The antibody in this study covers a largely helical face of a NIPSNAP domain-containing protein from Terrabacteria group bacterium ANGP1. Small alanines and a glycine lie among long polar side chains there, with loops and a strand at the edges.

Target sequence: MILVHQRYFAQPGLRDRVLDTRIEASRRLGELGVPRGRIWVPVGGEPGIDPAGLPDVIWECTYPDLAERERARAFQEGDQAFAAIRARQGTQLARWVREHYRLVE

Starting antibody variable domains: VH: EVQLVQSGAEVKKPGESLRISCKGSGYTTTYSLVSWVRQMPGKGLEWMGRIDLEYGLTNYSPSFQGHVTLSADKSISTAYLQWSSLKASDTAIYYCAREEYEGGKYLISWGQGTLVTVSS VL: DIQMTQSPSSLSASVGDRVTITCRASQSDDGILNWYQQKPGKAPKLLIYAISTLQSGVPSRFSGRLSGTDFTLTISSLQPEDFATYYCQQDYFTSVTFGQGTKVEIK

A model of the two together, with the target as the first chain:
Amino acid sequence: MILVHQRYFAQPGLRDRVLDTRIEASRRLGELGVPRGRIWVPVGGEPGIDPAGLPDVIWECTYPDLAERERARAFQEGDQAFAAIRARQGTQLARWVREHYRLVE
Amino acid sequence: EVQLVQSGAEVKKPGESLRISCKGSGYTTTYSLVSWVRQMPGKGLEWMGRIDLEYGLTNYSPSFQGHVTLSADKSISTAYLQWSSLKASDTAIYYCAREEYEGGKYLISWGQGTLVTVSS
Amino acid sequence: DIQMTQSPSSLSASVGDRVTITCRASQSDDGILNWYQQKPGKAPKLLIYAISTLQSGVPSRFSGRLSGTDFTLTISSLQPEDFATYYCQQDYFTSVTFGQGTKVEIK
Repeated sequence: MILVHQRYFAQPGLRDRVLDTRIEASRRLGELGVPRGRIWVPVGGEPGIDPAGLPDVIWECTYPDLAERERARAFQEGDQAFAAIRARQGTQLARWVREHYRLVE
Repeated sequence: EVQLVQSGAEVKKPGESLRISCKGSGYTTTYSLVSWVRQMPGKGLEWMGRIDLEYGLTNYSPSFQGHVTLSADKSISTAYLQWSSLKASDTAIYYCAREEYEGGKYLISWGQGTLVTVSS
Repeated sequence: DIQMTQSPSSLSASVGDRVTITCRASQSDDGILNWYQQKPGKAPKLLIYAISTLQSGVPSRFSGRLSGTDFTLTISSLQPEDFATYYCQQDYFTSVTFGQGTKVEIK
């Protein structure tokens, strides 16, 4: 099982806009018949944590294996509506990180 | 077909300011993005940055961050590329490219280019 | 950091030849990859959007595909009007990168 984990760091004042655009992106994934994943936002009250290291929005999704992850990605990369949502999201971000993990237990 | 019209060629001296424009005719959309692309004489294409025409949000290439300013006036469908102090190395052709998602279709249009010559 | 390696930097070919141009991203993940044609003194023209989608008015001799980490542009039978410089471009959220270009010249 493969986990894809994406951390989004919004441009100043744009956290809610990044969240809304990520929700729109996940809705489109559902329309394409691929896994939507889950969206997370931070819970307030995290004193002593370096704010520059905390994401504003997290998206994560699990896939049975890398082949299924690549198949889902192919549907996304070929979809004009998803491409437009992604381009808009890019202008809302200061930076972002994508990581892949394998399930051990 | 939609075309972008860029402002005319410029001849400038080092240290002068300049703003060039890119105006779209015939449409307005919520998802319009304008990129600026530099092409130095005899060289390839270099992405400089882009601006969201609706909200004025920008992304800059690291090579151009702090060296140019992108702006827009959505009321006239116009994007701007601006230098506060030109250098001779800014001599190039500058293209704008506008991406739009309209009626379920992705559209991309290019301006004709603006030649900027910076020499003493 | 996404970097695009485009090859070859130039090639010589005859009318009717099959031509293949390759673009490799340092990461093959979730970027929109486009192909452009540019003739001297002209603005770039979009040929292919999102790996393989031909733009309206682009001849069917042009095709794009992804195999592994390699994005390819193929011209199945080169025509006189196809002598130009070709660029790949990847749009990857916060950044856009062009390949260095491939000049297709008459043999």

Every structure and binding change here is a computational prediction, not an observation. Numbering runs sequentially along each chain.

At the start, the heavy chain reaches the target's Gln11, Leu14 and Arg17 and follows the helical stretch from Gln80 to Thr91. The light chain shares that stretch and extends to Glu77, Trp96 and Arg98. Each design is built on and compared with the reference, the best design so far.

## Design 1: Lys105 and Asp29

With heavy-chain K105Y and light-chain D29E installed, the antibody is predicted to be a far inferior binder. Lys105 only grazes the target's Gln80, while Asp29 forms a salt bridge with its Arg98. Glutamate keeps the charge but carries it farther out, and tyrosine adds a bulky ring. The variant has no reliable placement on the target, so neither mutation can be singled out.

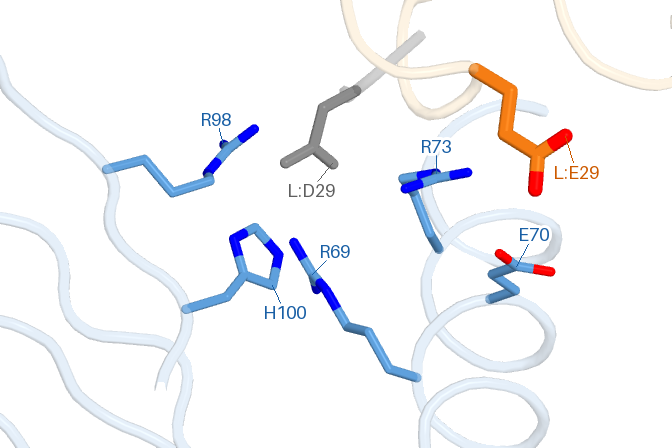
Light-chain D29E overlaid on the reference pose near target Arg69, Arg73 and Arg98, with the old side chain gray, the new one orange and target residues blue. These views use one predicted model apiece and draw its polar contacts as dashes; the text counts only contacts that most of the models share.

## Design 2: Tyr31, Ile32 and Tyr49

For heavy-chain Y31R with light-chain I32T and Y49R, the predicted verdict is much weaker binding. The original residues rest against the target's Arg88, Ala83 and Gln80, respectively. Together the mutations replace ring and hydrocarbon surfaces with more polar ones and bring positive charge toward Arg88. Either effect could explain why the model finds no convincing complex.

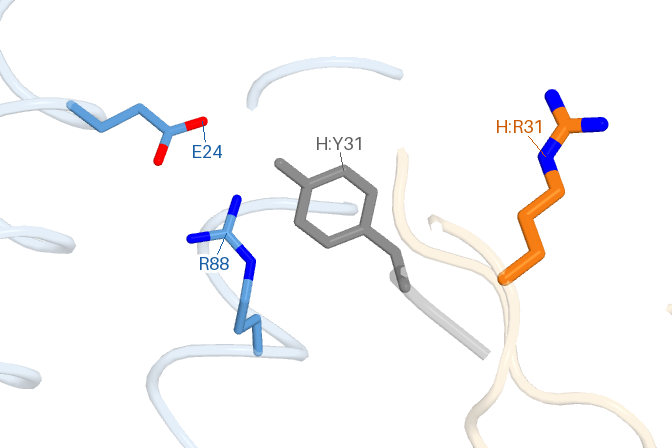
Heavy-chain Y31R overlaid on the reference pose, with target Glu24 and Arg88.

## Design 3: Asp30 and Ile32

Put simply, light-chain D30Y and I32F are expected to make the antibody stick far less tightly. Asp30 pairs with the target's Arg86 and Arg98, and tyrosine cannot supply that negative charge. Phenylalanine may also be too large for the spot Ile32 occupies against target Ala83. The binding geometry becomes uncertain, leaving both explanations open.

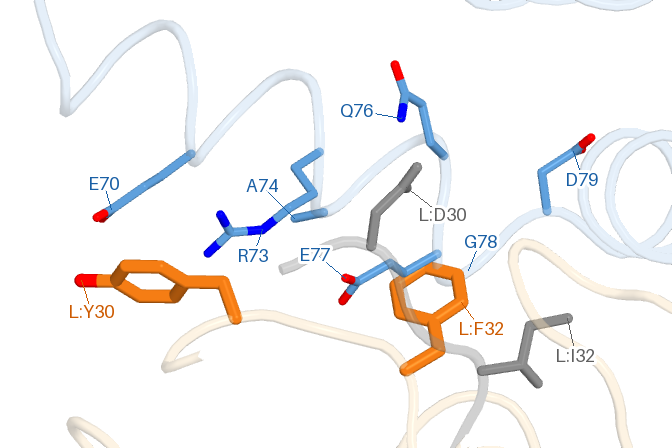
Light-chain D30Y and I32F overlaid on the reference pose, with target Arg73, Gln76 and Glu77.

## Design 4: Tyr92

Light-chain Y92N favors binding in the model. Tyrosine lies against the target's Trp96, whereas asparagine hydrogen-bonds to it through its own backbone. Heavy-chain Asn59 gains a hydrogen bond to the backbone of target Leu93, and light-chain Thr94 meets target Gly90. In exchange, light-chain Asp30 loses its backbone bond to target Arg86, and light-chain Ile51 leaves target Glu77.

Removing the ring may let this loop settle more comfortably against the target. Y92N is carried forward in the new reference.

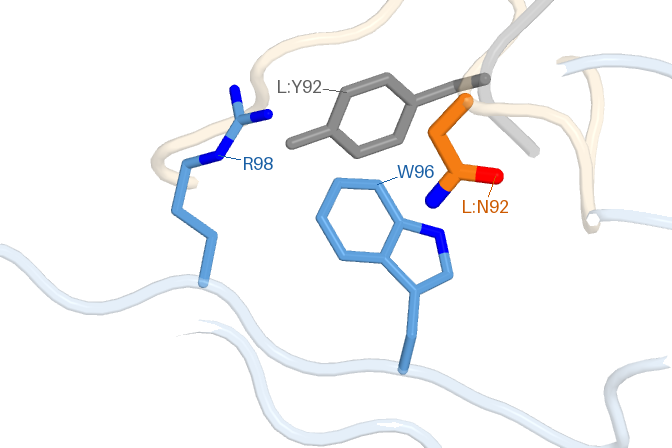
Light-chain Y92N beside target Trp96 and Arg98.

## Design 5: Tyr55 and Lys105

Computed against the reference, heavy-chain Y55F with K105R is strongly negative for binding. Tyr55 leans on the target's Arg17, and the backbone of Lys105 now bonds to its Gln80. Both swaps look conservative, one dropping a hydroxyl and the other keeping a positive charge. Yet no dependable pose emerges, and the old contacts do not explain why.

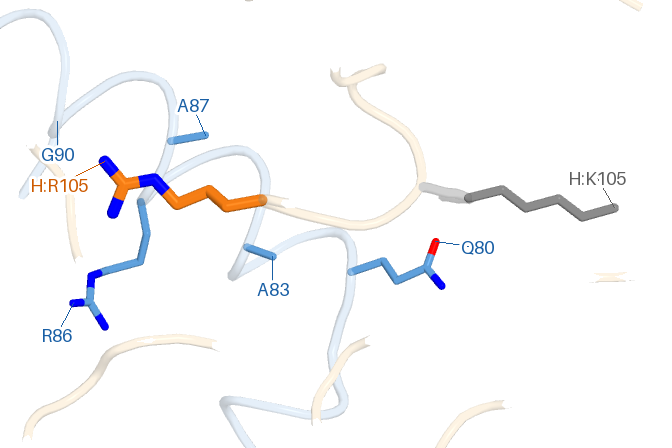
Heavy-chain K105R overlaid on the reference pose, with target Gln80, Ala83 and Arg86.

## Design 6: Phe93

With light-chain F93G in place, the antibody plausibly binds much worse, according to the model. Phe93 covers the target's Arg86 and Ala87, and a flat ring suits both an arginine's long side chain and an alanine's methyl group. Glycine removes that surface and makes the loop more flexible, which probably accounts for the loss of a well-defined complex.

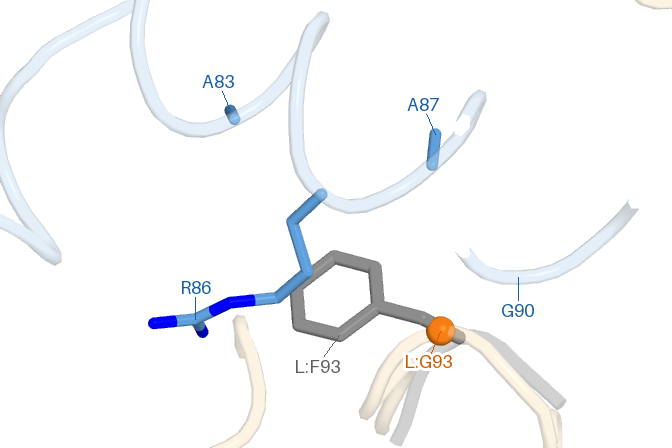
Light-chain F93G with target Ala83, Arg86, Ala87 and Gly90.

## Design 7: Thr94

With light-chain T94L installed, the prediction is a much poorer binder. Thr94 sits against the target's Gly90, Leu93 and Trp96. Leucine seems a natural match for such nonpolar neighbors, but the model cannot settle on a pose. The contacts offer no clear reason, though the larger side chain may be hard to accommodate in this particular reference.

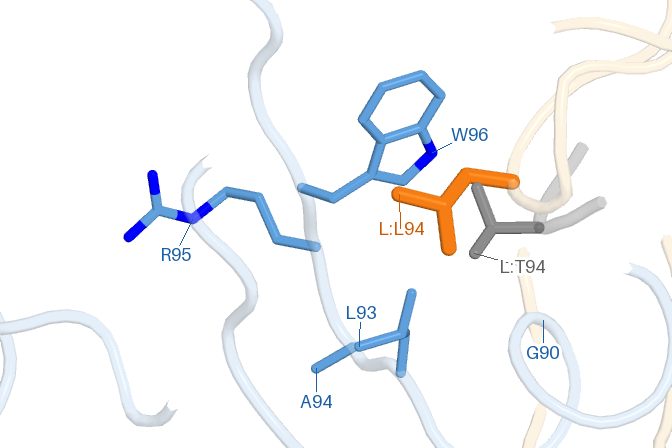
Light-chain T94L with target Gly90, Leu93 and Trp96.

## Design 8: Tyr31

The computed verdict on heavy-chain Y31I is sharply worsened binding. Tyr31 lies along the target's Arg88, and the isoleucine variant has no trustworthy docking position. Isoleucine is hydrophobic but lacks a flat aromatic face, so the ring itself may be what suits the arginine.

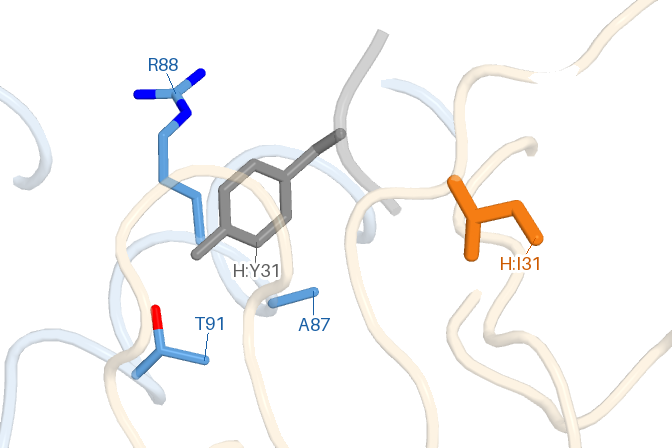
Heavy-chain Y31I overlaid on the reference pose, with target Ala87, Arg88 and Thr91.

## Design 9: Gly104

In short, heavy-chain G104D is predicted to loosen the antibody's grip greatly. Gly104 only brushes the target's Gln80, so there is little direct contact to lose, yet the variant's placement is unresolved. Glycine may allow a loop shape that aspartate resists, or there may be no room for a charged side chain.

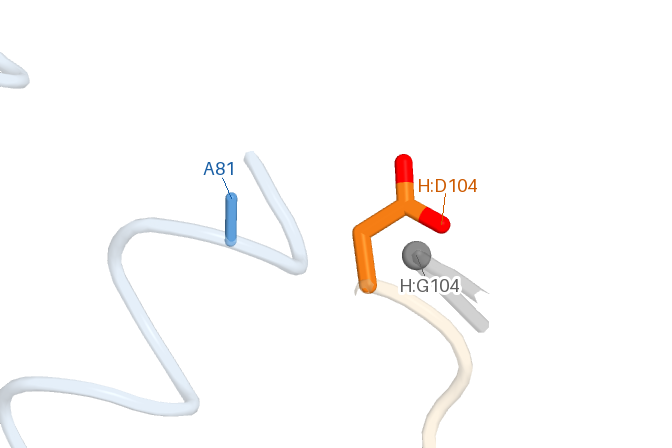
Heavy-chain G104D near target Ala81.

## Design 10: Leu57, Tyr106 and Thr94

Heavy-chain L57Y and Y106E, together with light-chain T94L, strongly disfavor modelled binding. Leu57 touches the target's Leu14 and Thr91, while Tyr106 rests on its Gln80 and bonds to it through the backbone. The mutations enlarge the first residue and trade the second's ring for a charge. No credible pose results, but T94L does that by itself, so we learn little about the other two.

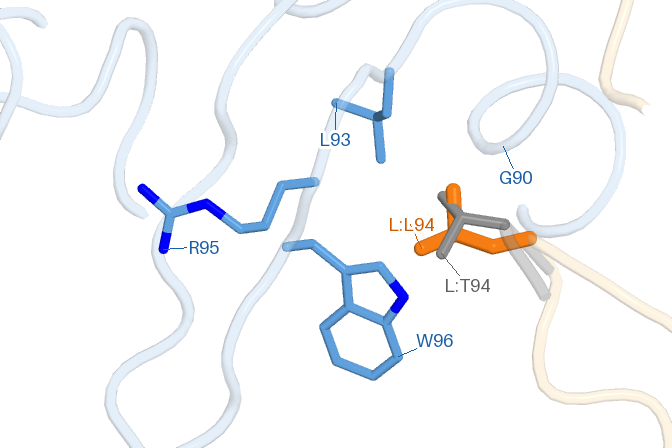
Light-chain T94L among target Gly90, Leu93, Arg95 and Trp96.

## Design 11: Tyr31, Tyr55 and Leu57

Against the reference, heavy-chain Y31I, Y55D and L57A compute as a large setback for binding. They remove the rings beside target Arg88 and Arg17 and shorten the side chain facing target Leu14 and Thr91. Aspartate could in principle pair with Arg17, but there is no reliable structure to show it. Because Y31I is already damaging alone, its companions cannot be judged here.

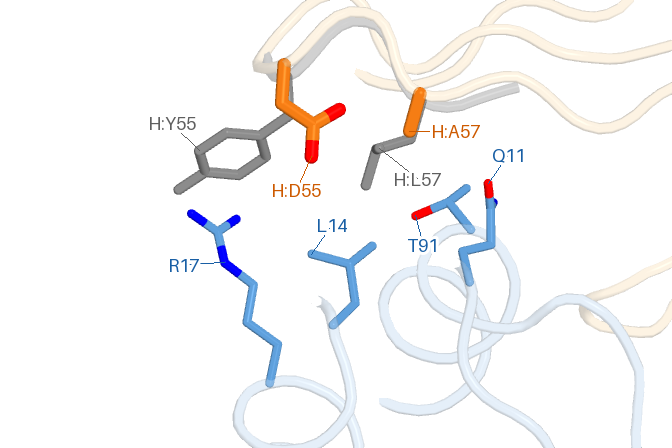
Heavy-chain L57A and Y55D overlaid on the reference pose, with target Gln11, Leu14, Arg17 and Thr91.

## Design 12: Tyr101 and Asn92

With heavy-chain Y101W and light-chain N92I in place, the antibody is expected to bind far worse. Tyr101 spreads over the target's Ala83, Ala84 and Ala87, where a larger ring might not fit. Isoleucine, branched close to the backbone, could disturb the bond that position 92 makes to target Trp96. These remain guesses, since the complex is poorly defined.

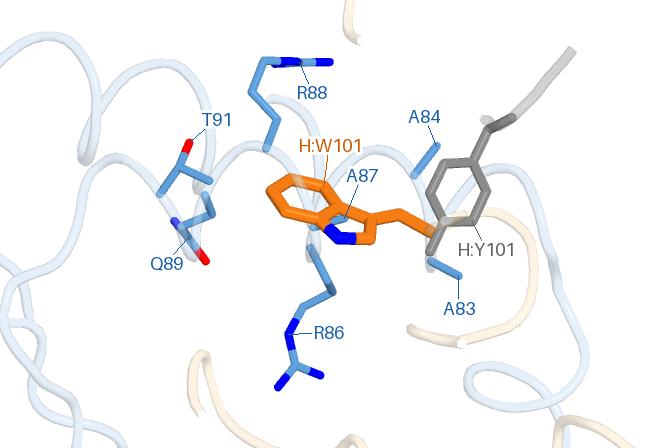
Heavy-chain Y101W overlaid on the reference pose, with target Ala83, Ala84 and Ala87.

## Design 13: Leu57 and Asp30

With heavy-chain L57Q and light-chain D30K installed, the model predicts a greatly inferior binder. In this reference Asp30 forms salt bridges with the target's Arg69, Arg73 and Arg98. Lysine might suit the nearby target Glu77, but it would face repulsion from the arginines. Glutamine also puts a polar group beside target Leu14. The charge reversal is a likely, though unisolated, reason that no stable placement appears.

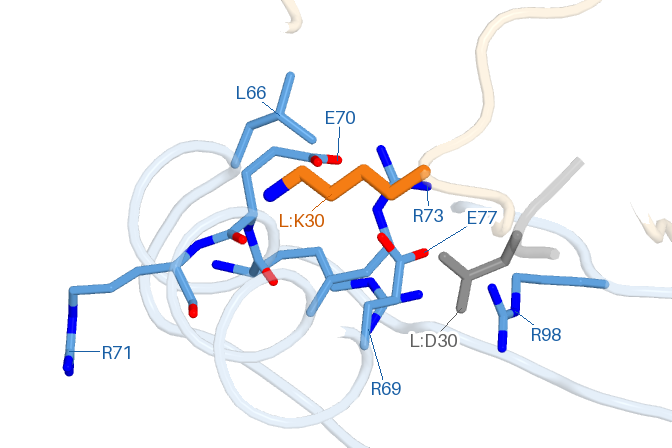
Light-chain D30K overlaid on the reference pose, with target Arg69, Arg73, Glu77 and Arg98.

## Design 14: Leu57 and Thr94

For heavy-chain L57A with light-chain T94L, the predicted verdict is improved binding. Ala57 gives up the target's Leu14 but keeps Thr91, and Leu94 meets the same Gly90, Leu93 and Trp96 that threonine did.

The heavy chain shifts its hold. Thr30 gains a backbone hydrogen bond to target Arg88, Tyr31 reaches target Ile85, and Arg50 takes over from Asp52 against target Thr91. Heavy-chain Asn59 loses its bond to target Leu93, and light-chain Asp30 nestles less closely against target Arg98.

T94L alone is harmful on the same reference, so the smaller Ala57 may permit an adjustment that accommodates the leucine. L57A is not tested alone. Both mutations enter the new reference.

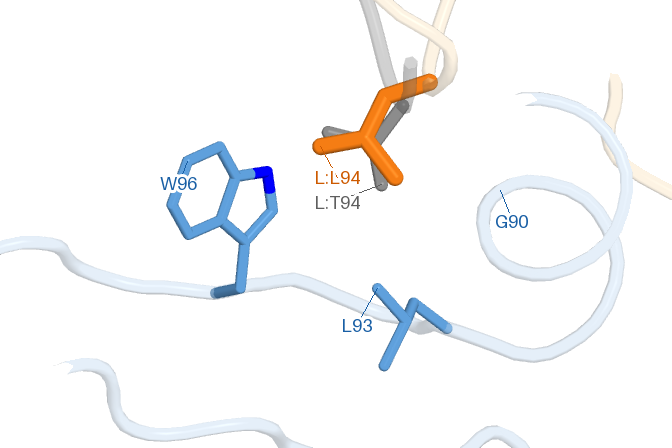
Light-chain T94L against target Gly90, Leu93 and Trp96.

## Design 15: Thr58, Ile32 and Ala50

Put simply, heavy-chain T58K with light-chain I32L and A50N should make the antibody stick more tightly, by the model's estimate. Lys58 keeps its backbone bond to target Gln11 and adds a backbone-to-backbone bond with target Thr91, so the lysine's charge has no evident role. Leu32 sits firmly against target Ala83, which isoleucine by now only skims. Asn50 uses its amide to bond to the backbone of target Glu77, where alanine had no lasting contact.

Heavy-chain Tyr101 also gains target Gln80, while heavy-chain Asn59 slips off target Gly90. The credit cannot be divided, and all three mutations join the reference.

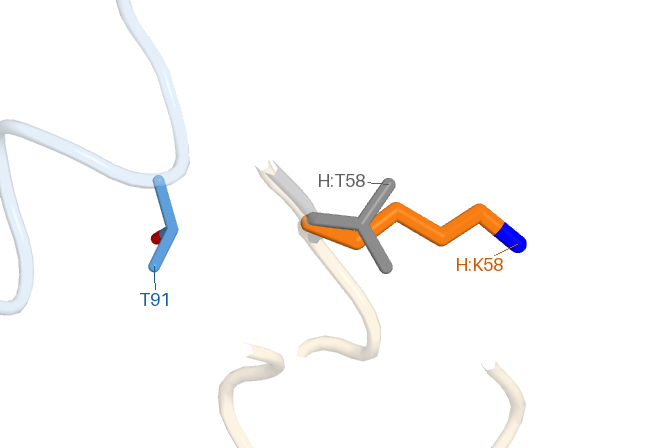
Heavy-chain T58K beside target Thr91.

## Design 16: Phe93

Light-chain F93Q heavily disfavors predicted binding. Phenylalanine covers the target's Ala83, Arg86 and Ala87. Glutamine leaves the alanines, stays against Arg86, touches Trp96, and hydrogen-bonds to Gln89 and the Arg86 backbone.

Heavy-chain Arg50 and light-chain Asp30 gain some contact, but the hold on target Arg88 weakens. It loses its hydrogen bond with heavy-chain Thr30 and its contact with heavy-chain Tyr55, and its salt bridge with heavy-chain Asp52 becomes a simple touch. The new polar bonds apparently cannot replace the ring's fit. The reference keeps Phe93.

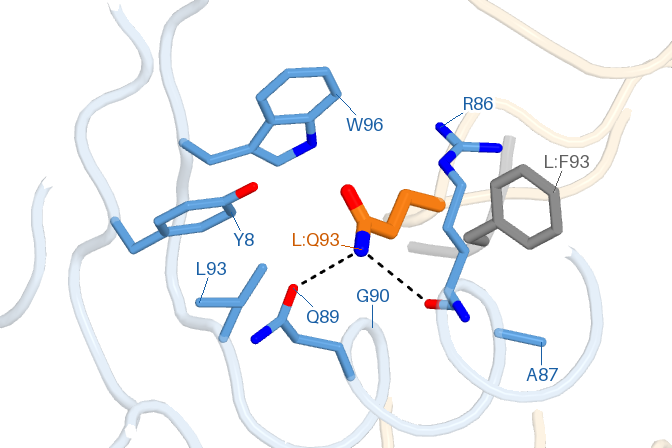
Light-chain F93Q with target Arg86, Ala87, Gln89 and Trp96.

## Design 17: Ala57

Computed against the reference, heavy-chain A57M is strongly unfavorable for binding. Alanine touches only the target's Thr91, while methionine also reaches Leu14, Arg17 and Gln92. Meanwhile heavy-chain Leu33 loses target Arg88. The long side chain may nudge the heavy chain out of its preferred position, a reminder that touching more of the target need not mean fitting it better.

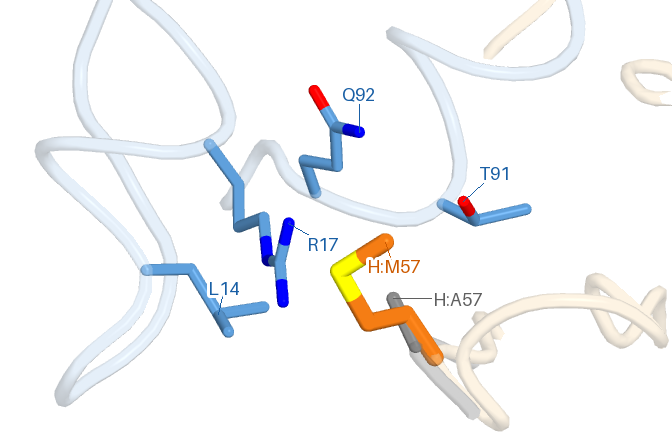
Heavy-chain A57M with target Leu14, Arg17, Thr91 and Gln92.

## Design 18: Leu32, Asn92 and Phe93

With light-chain L32T, N92D and F93G in place, the model suggests far weaker binding. Leu32 and Phe93 both cover the target's Ala83, and Phe93 extends over Arg86 and Ala87. Asn92 no longer has a persistent target contact. The variant cannot be placed reliably, and since F93G has that effect alone in an earlier reference, it may be sufficient here too.

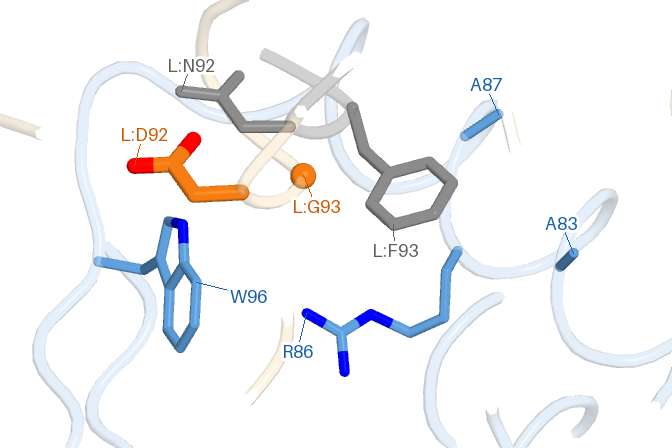
Light-chain F93G and N92D with target Ala83, Arg86, Ala87 and Trp96.

## The resulting antibody

The best design overall is design 15, which has a confidently modelled interface and is predicted to bind far better than the start. It carries heavy-chain L57A and T58K and light-chain I32L, A50N, Y92N and T94L.

Final sequences: VH: EVQLVQSGAEVKKPGESLRISCKGSGYTTTYSLVSWVRQMPGKGLEWMGRIDLEYGAKNYSPSFQGHVTLSADKSISTAYLQWSSLKASDTAIYYCAREEYEGGKYLISWGQGTLVTVSS VL: DIQMTQSPSSLSASVGDRVTITCRASQSDDGLLNWYQQKPGKAPKLLIYNISTLQSGVPSRFSGRLSGTDFTLTISSLQPEDFATYYCQQDNFLSVTFGQGTKVEIK

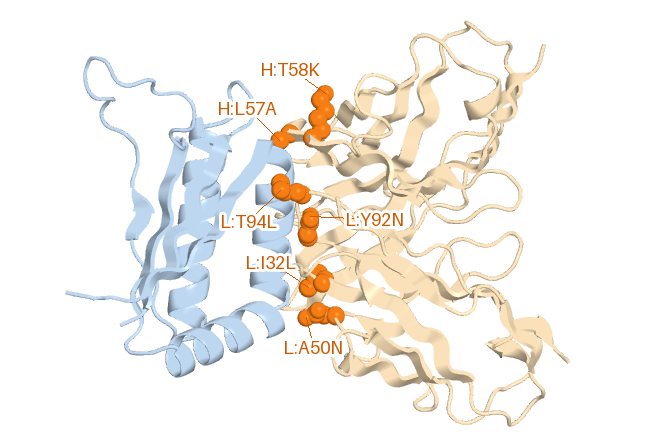
The whole final complex, with the target pale blue, the antibody pale orange and side chains that differ from the start as orange spheres.

## What this target wants

The predictions favor aromatic and nonpolar cover along the target's helix from Gln80 to Arg88. The clearest cases are light-chain Phe93 over Ala83, Arg86 and Ala87, and heavy-chain Tyr31 over Ala84, Ile85 and Arg88. Heavy-chain Leu33, Tyr101 and Tyr106 and light-chain Leu32 and Tyr49 complete that surface, though they are not tested individually.

The favored design meets the target's arginines with acids: light-chain Asp30 for Arg86 and Arg98, and heavy-chain Asp52 for Arg88. Hydrogen bonds secure the edges, from the backbone of heavy-chain Lys58 to target Gln11 and Thr91, and from light-chain Asn50 to the backbone of target Glu77.

Near the target's Gly90 to Trp96, the model prefers asparagine to tyrosine at light-chain 92, and favors leucine at light-chain 94 when paired with a small alanine at heavy-chain 57. It argues against lengthening that alanine, removing the rings at heavy-chain 31 or light-chain 93, putting aspartate in place of heavy-chain Gly104 and, less conclusively, giving up the negative charge at light-chain 30.